Swapping side chains on a nanobody against the ATP synthase epsilon subunit

Our starting design is a nanobody modelled against the epsilon subunit of the F0F1-type ATP synthase from Candidatus Carsonella. It lies side-on, presenting both CDR3 and a face of its framework to the target's strands and nearby loops.

Target sequence: MNVFIISEYNEVFYSDINLVRLFFNKNSFSVMNNHVPTIGRISVISFKKKDKIYLYCLKNAHFIQKKNFLNIICDNYELL

Starting nanobody: QVQLVESGGGSVQPGGSLRLSCVVSGYGFIDLIAGWFRQVPGKGLEWVSGINVGSGITYYADSVKGRFTISQDNAKNTVYLQMNSLKPEDTAMYYCAALMESEDGSDFNLYWGKGTQVTVSS

Here is the predicted structure of the unmutated complex.
């Protein structure tokens, strides 16, 4: 899974992500490689790369998932 | 068993102040990355503030910078949110959340409290 987070001023990219959790409410959901593109709103993305866990808090964010790409467009993001 | 318990919500007039508390049990407090989120019915969660307990680094959404202060009391396993200069648009259910990793590092999740209501109105 490849994760791309884009805001007005900044962007970040992470490759080879195996475990991703998305939150729009208190319940998480996972995205994975599939044949059906998925679009939705989110407030938090968390994922693990190597031995580090990333927690991104997002403002006015939407994700678009196609195959192994997860693209997030937001007004602002903060890495905790 | 992991638990996050919020308290300190209530009703206040515009310009007033409240302090929220989140007591954490069942996980190592010093390893915690925690924060506050809020939700108005029918909308998604809005992130408000975060803290890395181990490093002491604090984070704020632009909408609350200068008005809200997140802090910690390690002796009480508690994260606080001091909310000053409250506005009607701050009215929401406030949730404490914490990022926690399994002991063997094979899994992780965000754990949530049940929420505490904050109402700001004349």

Numbering is sequential along each chain, with no antibody scheme. In CDR3, F108 nestles among target L19, R21, S46, F47, K48 and I53, while E101 and D107 form salt bridges with target K48 and R21, respectively. Binder I33, W47 and Y59 gather around target L80, and framework residues L45, Y95 and W112 meet the target's stretch from F23 to K26. Every structure and every effect on binding here is computed, not measured.

1. Can you tell me, is the Y59->M + E101->S mutant better, worse or the same as the starting design for binding the target? Prediction: worse. Y59 in CDR2 rests against target E78 and L80, and E101 pairs with target K48 while touching I53. The mutant cannot be placed reliably, so we have no new contacts to read. Losing the ring, the charge or both may be responsible. We stay with the starting design.

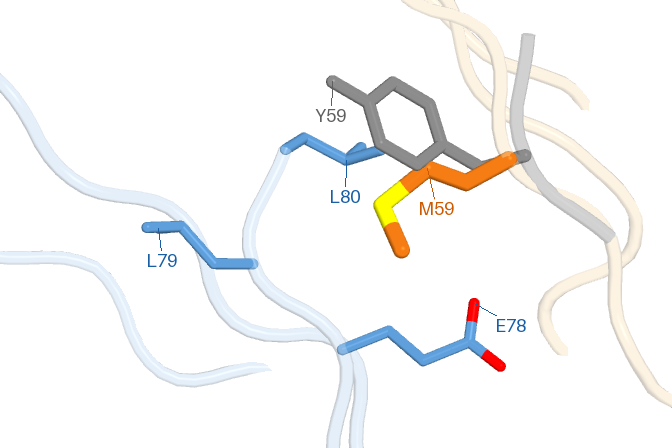
Y59->M beside target E78, L79 and L80, with the old side chain gray, the new one orange and target residues blue. Throughout, dashed lines are the polar contacts of just the one model drawn; the text follows the consensus of the predictions, so the two can differ.

2. L32->H + I57->K + S102->R: keep or toss, binding-wise? Prediction: keep; binding improves greatly. In CDR1, H32 reaches target I53, where L32 has no lasting contact. Positions 57 and 102 stay clear of the target before and after. Binder L45 also trades its hydrogen bonds to target F24 and S43 for one to N25. No swap can take sole credit, and all three enter the best design so far.

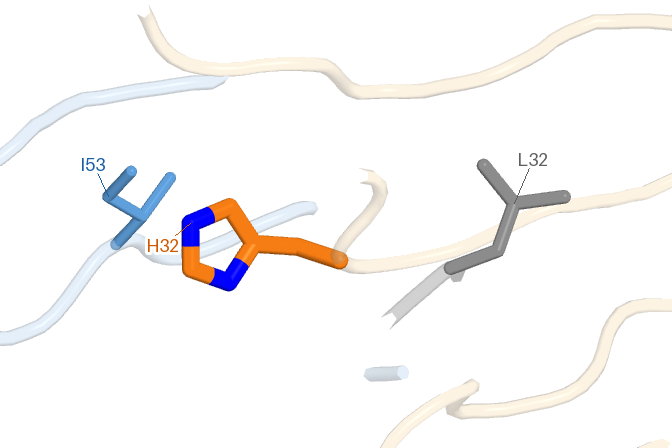
L32->H beside target I53.

3. Does H32->L + E103->A undermine what the best design so far already does well? Prediction: yes, it binds worse. Restoring leucine removes the contact with target I53, and binder L45 returns to its earlier hydrogen bonds. Position 103 in CDR3 has no steady partner either way, which makes position 32 the likelier cause, though this pair alone cannot establish that. Neither swap is kept.

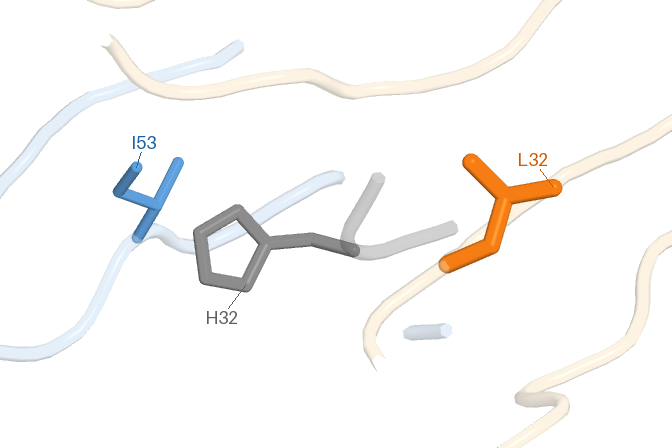
H32->L beside target I53.

4. Does H32->L + G50->M + F108->Q improve complementarity at the interface? Prediction: no, binding worsens greatly, and no dependable pose emerges. Besides giving up H32, this mutant adds bulk where G50 grazes target L80, and puts a polar amide where F108 lies among target L19, F47 and I53. Any of these could hurt, and all are dropped.

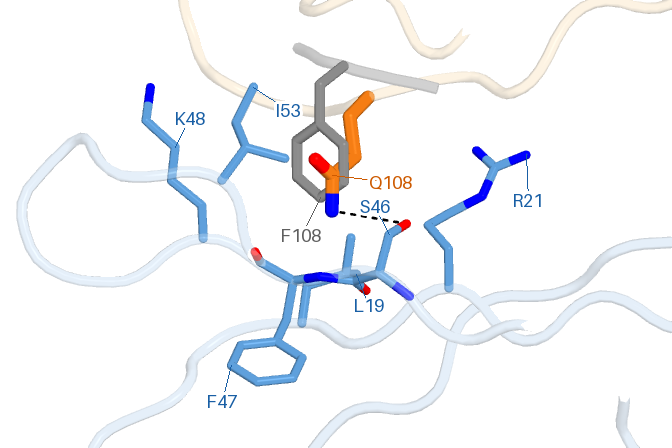
F108->Q among target L19, R21, S46, F47, K48 and I53.

5. Is the F29->Y mutant better, worse or the same as the best design so far? Prediction: about the same. Neither ring at this CDR1 position holds a contact with the target, so the added hydroxyl presumably has nothing there to gain or disturb. F29 stays.

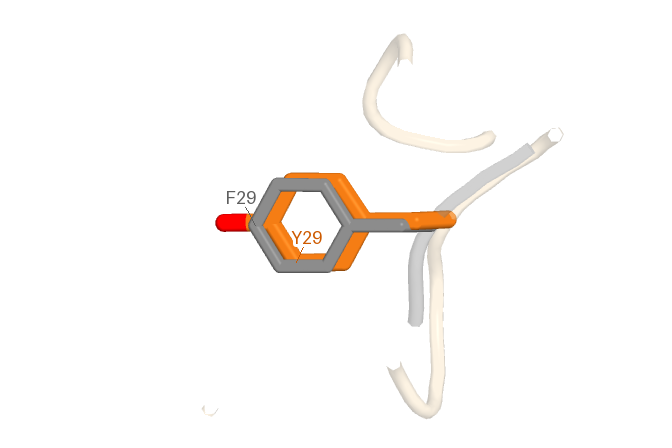
F29->Y, with no target residue near enough to draw.

6. G50->H: keep or toss? Prediction: toss; binding worsens sharply. G50 in CDR2 only brushes target L80, and with histidine the nanobody finds no convincing placement. Glycine has no side chain, so it probably leaves room that the target or neighbouring binder residues need. A faint contact need not mean spare space.

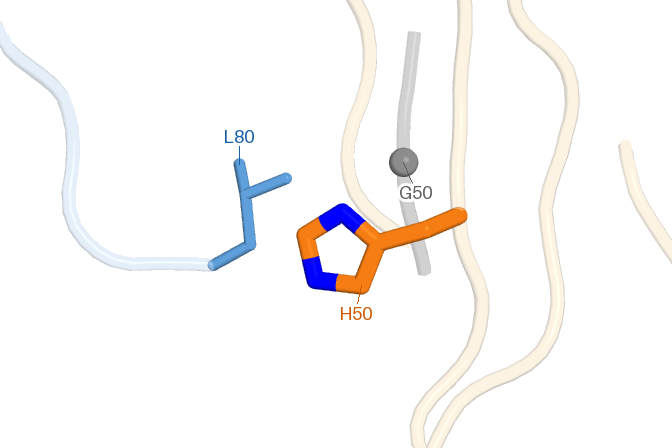
G50->H beside target L80.

7. Does F108->L undermine the hold that the best design so far has on the target? Prediction: no, it keeps pace. Leucine retains target L19, F47 and I53 and the backbone hydrogen bond to R21, but stops packing against R21, S46 and K48. Nearby, binder L99 gains target S46, while G105 loses its hydrogen bond to target K48. A smaller hydrophobic side chain seems sufficient here, but brings no gain, so F108 stays.

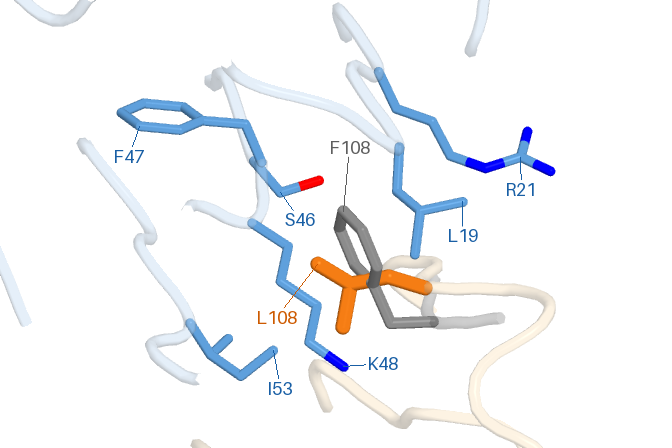
F108->L among target L19, R21, S46, F47, K48 and I53.

8. Does H32->L + L99->V + E103->I improve the fit to the target? Prediction: no, binding is far worse. H32 and the CDR3 residue L99 both lean on target I53, while E103 has no steady partner. Valine is shorter and branches closer to the backbone, so changing both neighbours of target I53 may loosen that patch. With no trustworthy pose, this remains a guess. We keep none of them.

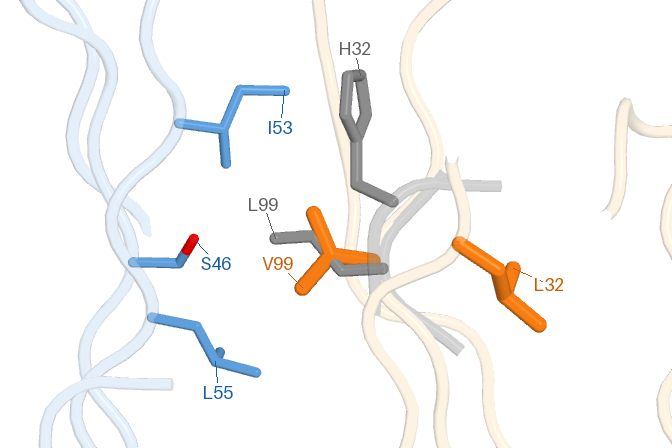
L99->V + H32->L near target S46, I53 and L55.

9. Can you tell me whether L99->S leaves binding better, worse or the same? Prediction: far worse. Leucine lays a hydrocarbon side chain against target I53, and with small, polar serine the complex has no reliable arrangement. This swap comes alone, so we can infer that a modest-looking hydrophobic residue matters, perhaps also by supporting CDR3. L99 stays.

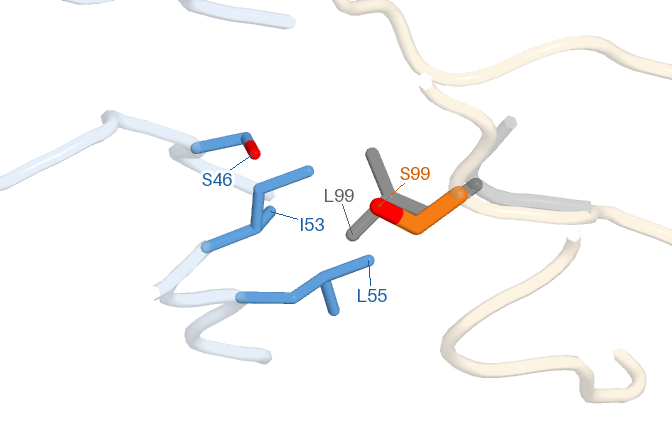
L99->S near target S46, I53 and L55.

10. H32->K + E103->S: keep or toss, binding-wise? Prediction: keep; binding improves. K32 gives up histidine's contact with target I53, position 103 stays off the target, and binder L45 gains a contact with target K26. These contacts do little to explain the gain, though they suggest that position 32 need not touch the target. Both swaps join the best design so far.

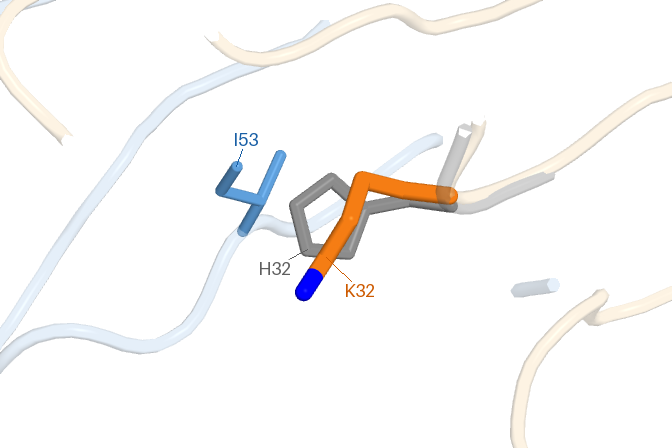
H32->K beside target I53.

11. Does I33->R + F108->Y undermine what the best design so far does well? Prediction: yes, severely. R33 in CDR1 preserves isoleucine's contacts with target L55 and L80 and adds hydrogen bonds to the target backbone at I53 and L80. Y108 bonds to the backbone of target S46 and F47 but loses L19. Burying polar groups in hydrophobic surroundings may cost more than the new bonds repay. Both swaps are dropped.

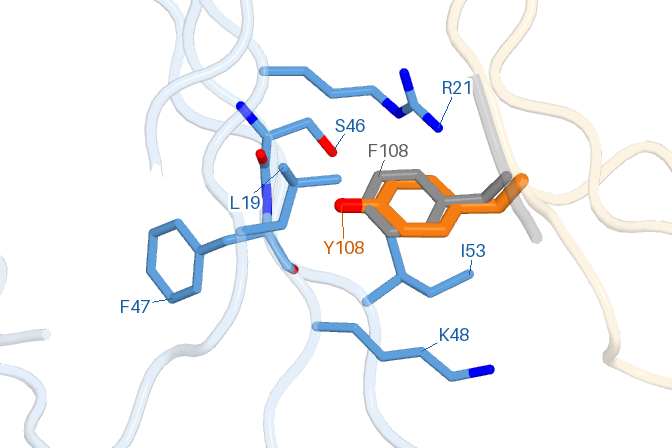
F108->Y among target L19, R21, S46, F47, K48 and I53.

12. Does S103->A improve complementarity with the target? Prediction: no, binding is about unchanged. Neither residue engages the target, and S103 stays. Notice, though, that this mutant differs from the poorer mutant 3 only at position 32. The predictions therefore favor lysine over leucine there, even without a steady contact.

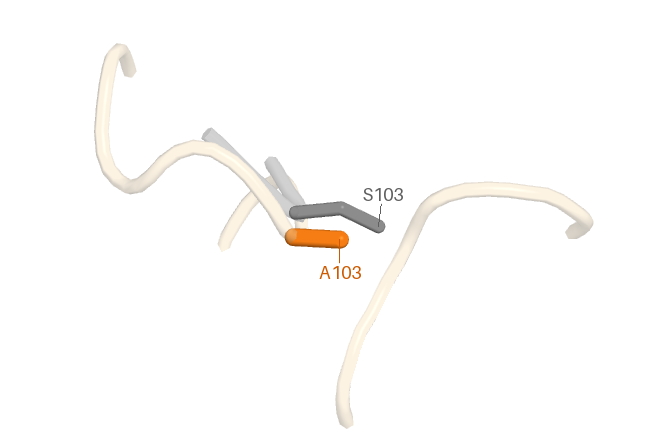
S103->A, with no target residue near enough to draw.

13. Is the Y59->D mutant better, worse or the same for binding? Prediction: far worse. Tyrosine lies against target E78 and L80, whereas aspartate gives up that packing and sets a negative charge near E78. Binder I33 also slips off target L55. Repulsion and lost surface probably both contribute, and Y59 stays.

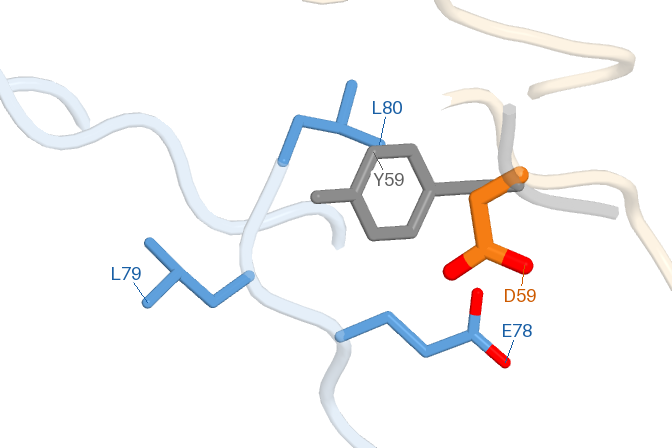
Y59->D beside target E78, L79 and L80.

14. Y59->E + F108->P: keep or toss? Prediction: toss; binding worsens greatly. No credible pose remains, so we reason from the old one. Glutamate would again bring an acid toward target E78. Proline removes the ring of F108 and constrains a backbone that hydrogen-bonds to target R21. We cannot apportion the loss between them.

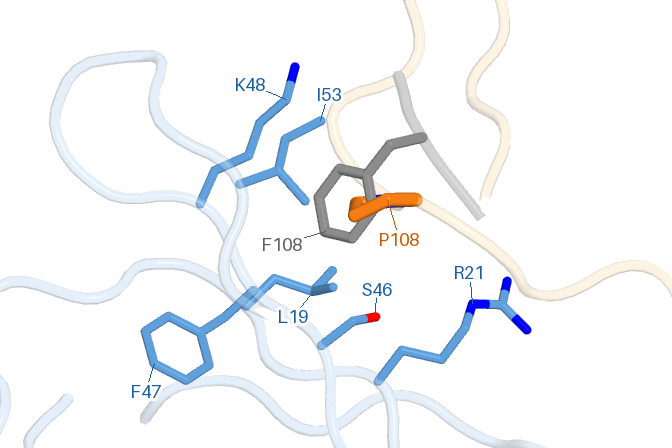
F108->P among target L19, R21, S46, F47, K48 and I53.

15. Does D31->L undermine the binding of the best design so far? Prediction: no, it builds on it. Neither residue at this CDR1 position makes a lasting target contact, and binder L45 actually loses target K26, so the contacts leave the gain unexplained. An effect on loop shape or overall charge is possible. L31 is carried forward.

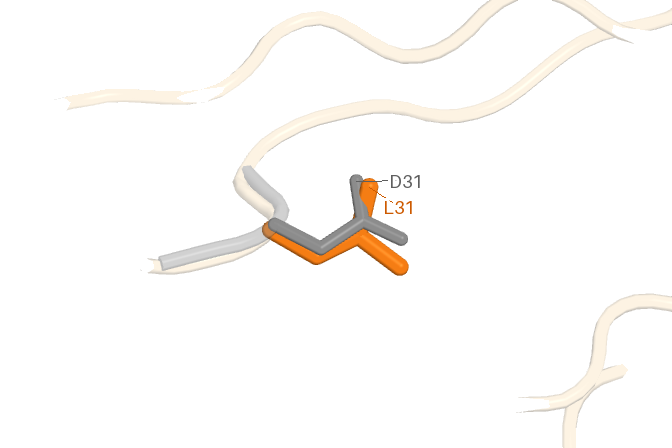
D31->L, with no target residue near enough to draw.

16. Does G105->Y + F108->L make the interface more complementary? Prediction: no, binding is far worse. Y105 only skims target K48, losing glycine's backbone hydrogen bond. L108 still bonds to target R21, but its packing shrinks to K48 and I53, and binder L99 and E101 both leave target I53. Since mutant 7 tolerates L108 and the loss of that same bond, tyrosine may be distorting CDR3, although the surrounding sequence now differs too. Neither swap is kept.

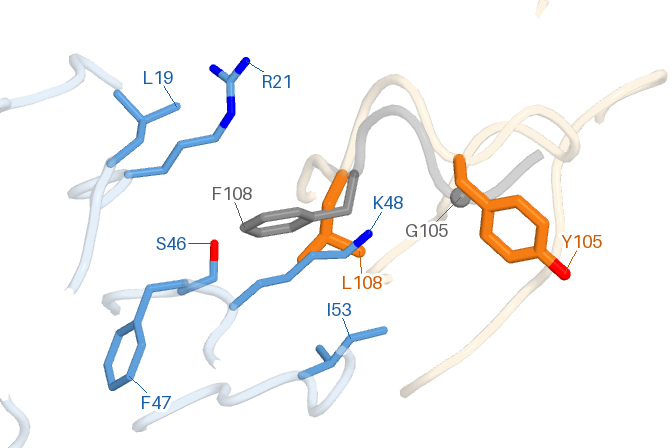
F108->L + G105->Y near target L19, R21, S46, F47, K48 and I53.

17. Can you tell me, is N52->P + L99->D better, worse or the same for binding? Prediction: far worse. P52 in CDR2 settles against target L80, which asparagine only brushes. D99 still touches target I53 and adds a hydrogen bond to S46. A charge in leucine's place is plausibly costly, in line with the serine result, but proline may also strain CDR2. We discard both.

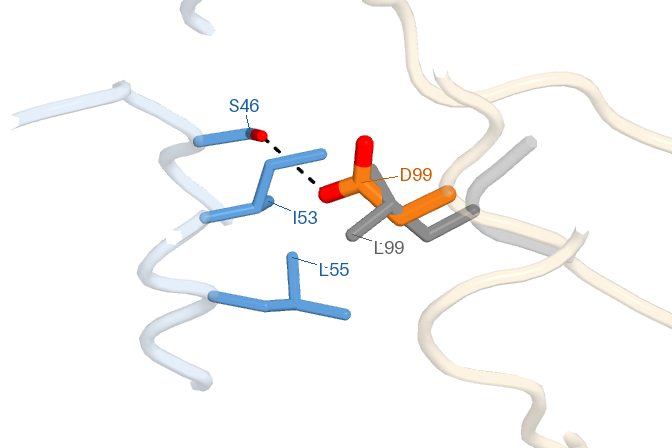
L99->D near target S46, I53 and L55.

18. F108->N: keep or toss, binding-wise? Prediction: toss; binding falls steeply. Asparagine preserves the backbone hydrogen bond to target R21, but of phenylalanine's packing partners only I53 remains. Binder W112 also loses target F23. Leucine is similar in size and is tolerated in mutant 7, which suggests that hydrophobic character is what this site needs.

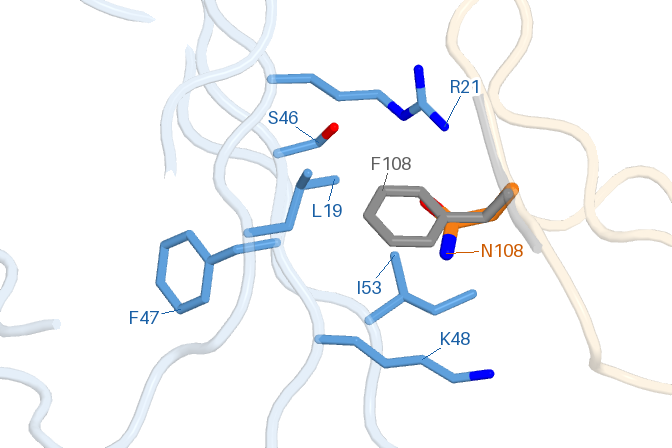
F108->N among target L19, R21, S46, F47, K48 and I53.

19. Does I33->M + G50->L undermine what the best design so far does well? Prediction: yes, binding is far worse. M33 keeps the contacts with target L55 and L80, and L50 now presses on L80. However, binder Y59 loses target E78, and binder L110 loses target V44. Bulk at position 50 may push the surfaces out of register, consistent with G50->H, though methionine could share the blame. Both are dropped.

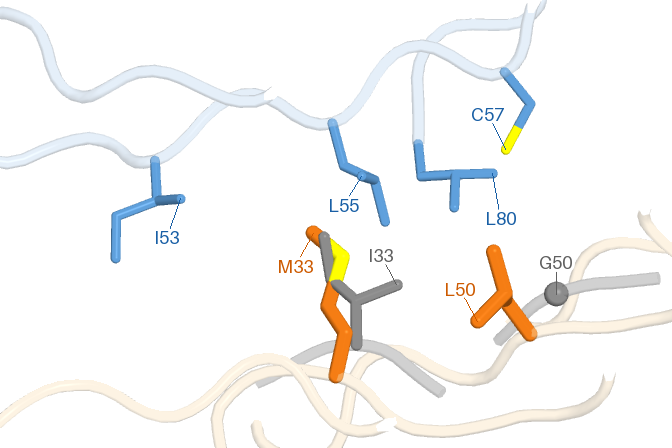
I33->M + G50->L near target I53, L55, C57 and L80.

The best design overall is mutant 15, which carries D31->L + L32->K + I57->K + S102->R + E103->S relative to the start. It is predicted to bind far better than the starting design, with a confidently modelled interface.

Final nanobody: QVQLVESGGGSVQPGGSLRLSCVVSGYGFILKIAGWFRQVPGKGLEWVSGINVGSGKTYYADSVKGRFTISQDNAKNTVYLQMNSLKPEDTAMYYCAALMERSDGSDFNLYWGKGTQVTVSS

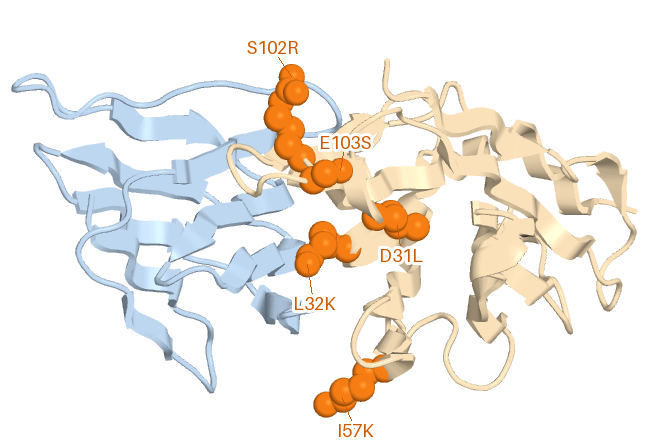
The whole final complex, with the target pale blue, the binder pale orange and side chains that differ from the start as orange spheres.

So what does this target want from a binder? The predictions favor hydrophobic side chains on its strands: leucine at binder position 99 against target I53, and phenylalanine at 108, where leucine serves in one setting. Around target L80, they favor I33, W47 and Y59, with glycine leaving room at 50. Binder F37, L45, Y95, L110 and W112 complete the surface, and E101 and D107 pair with target K48 and R21, though none of these is tested alone.

The predicted gains come from positions without steady contacts in the final complex, through swaps that together make the binder more positive, although charge is not established as the cause. The predictions argue against polar replacements at 99 or 108, bulk at 50 and an acid at 59 facing target E78, and less certainly against bulk at 105. They favor preserving hydrophobic packing over trading it for extra hydrogen bonds.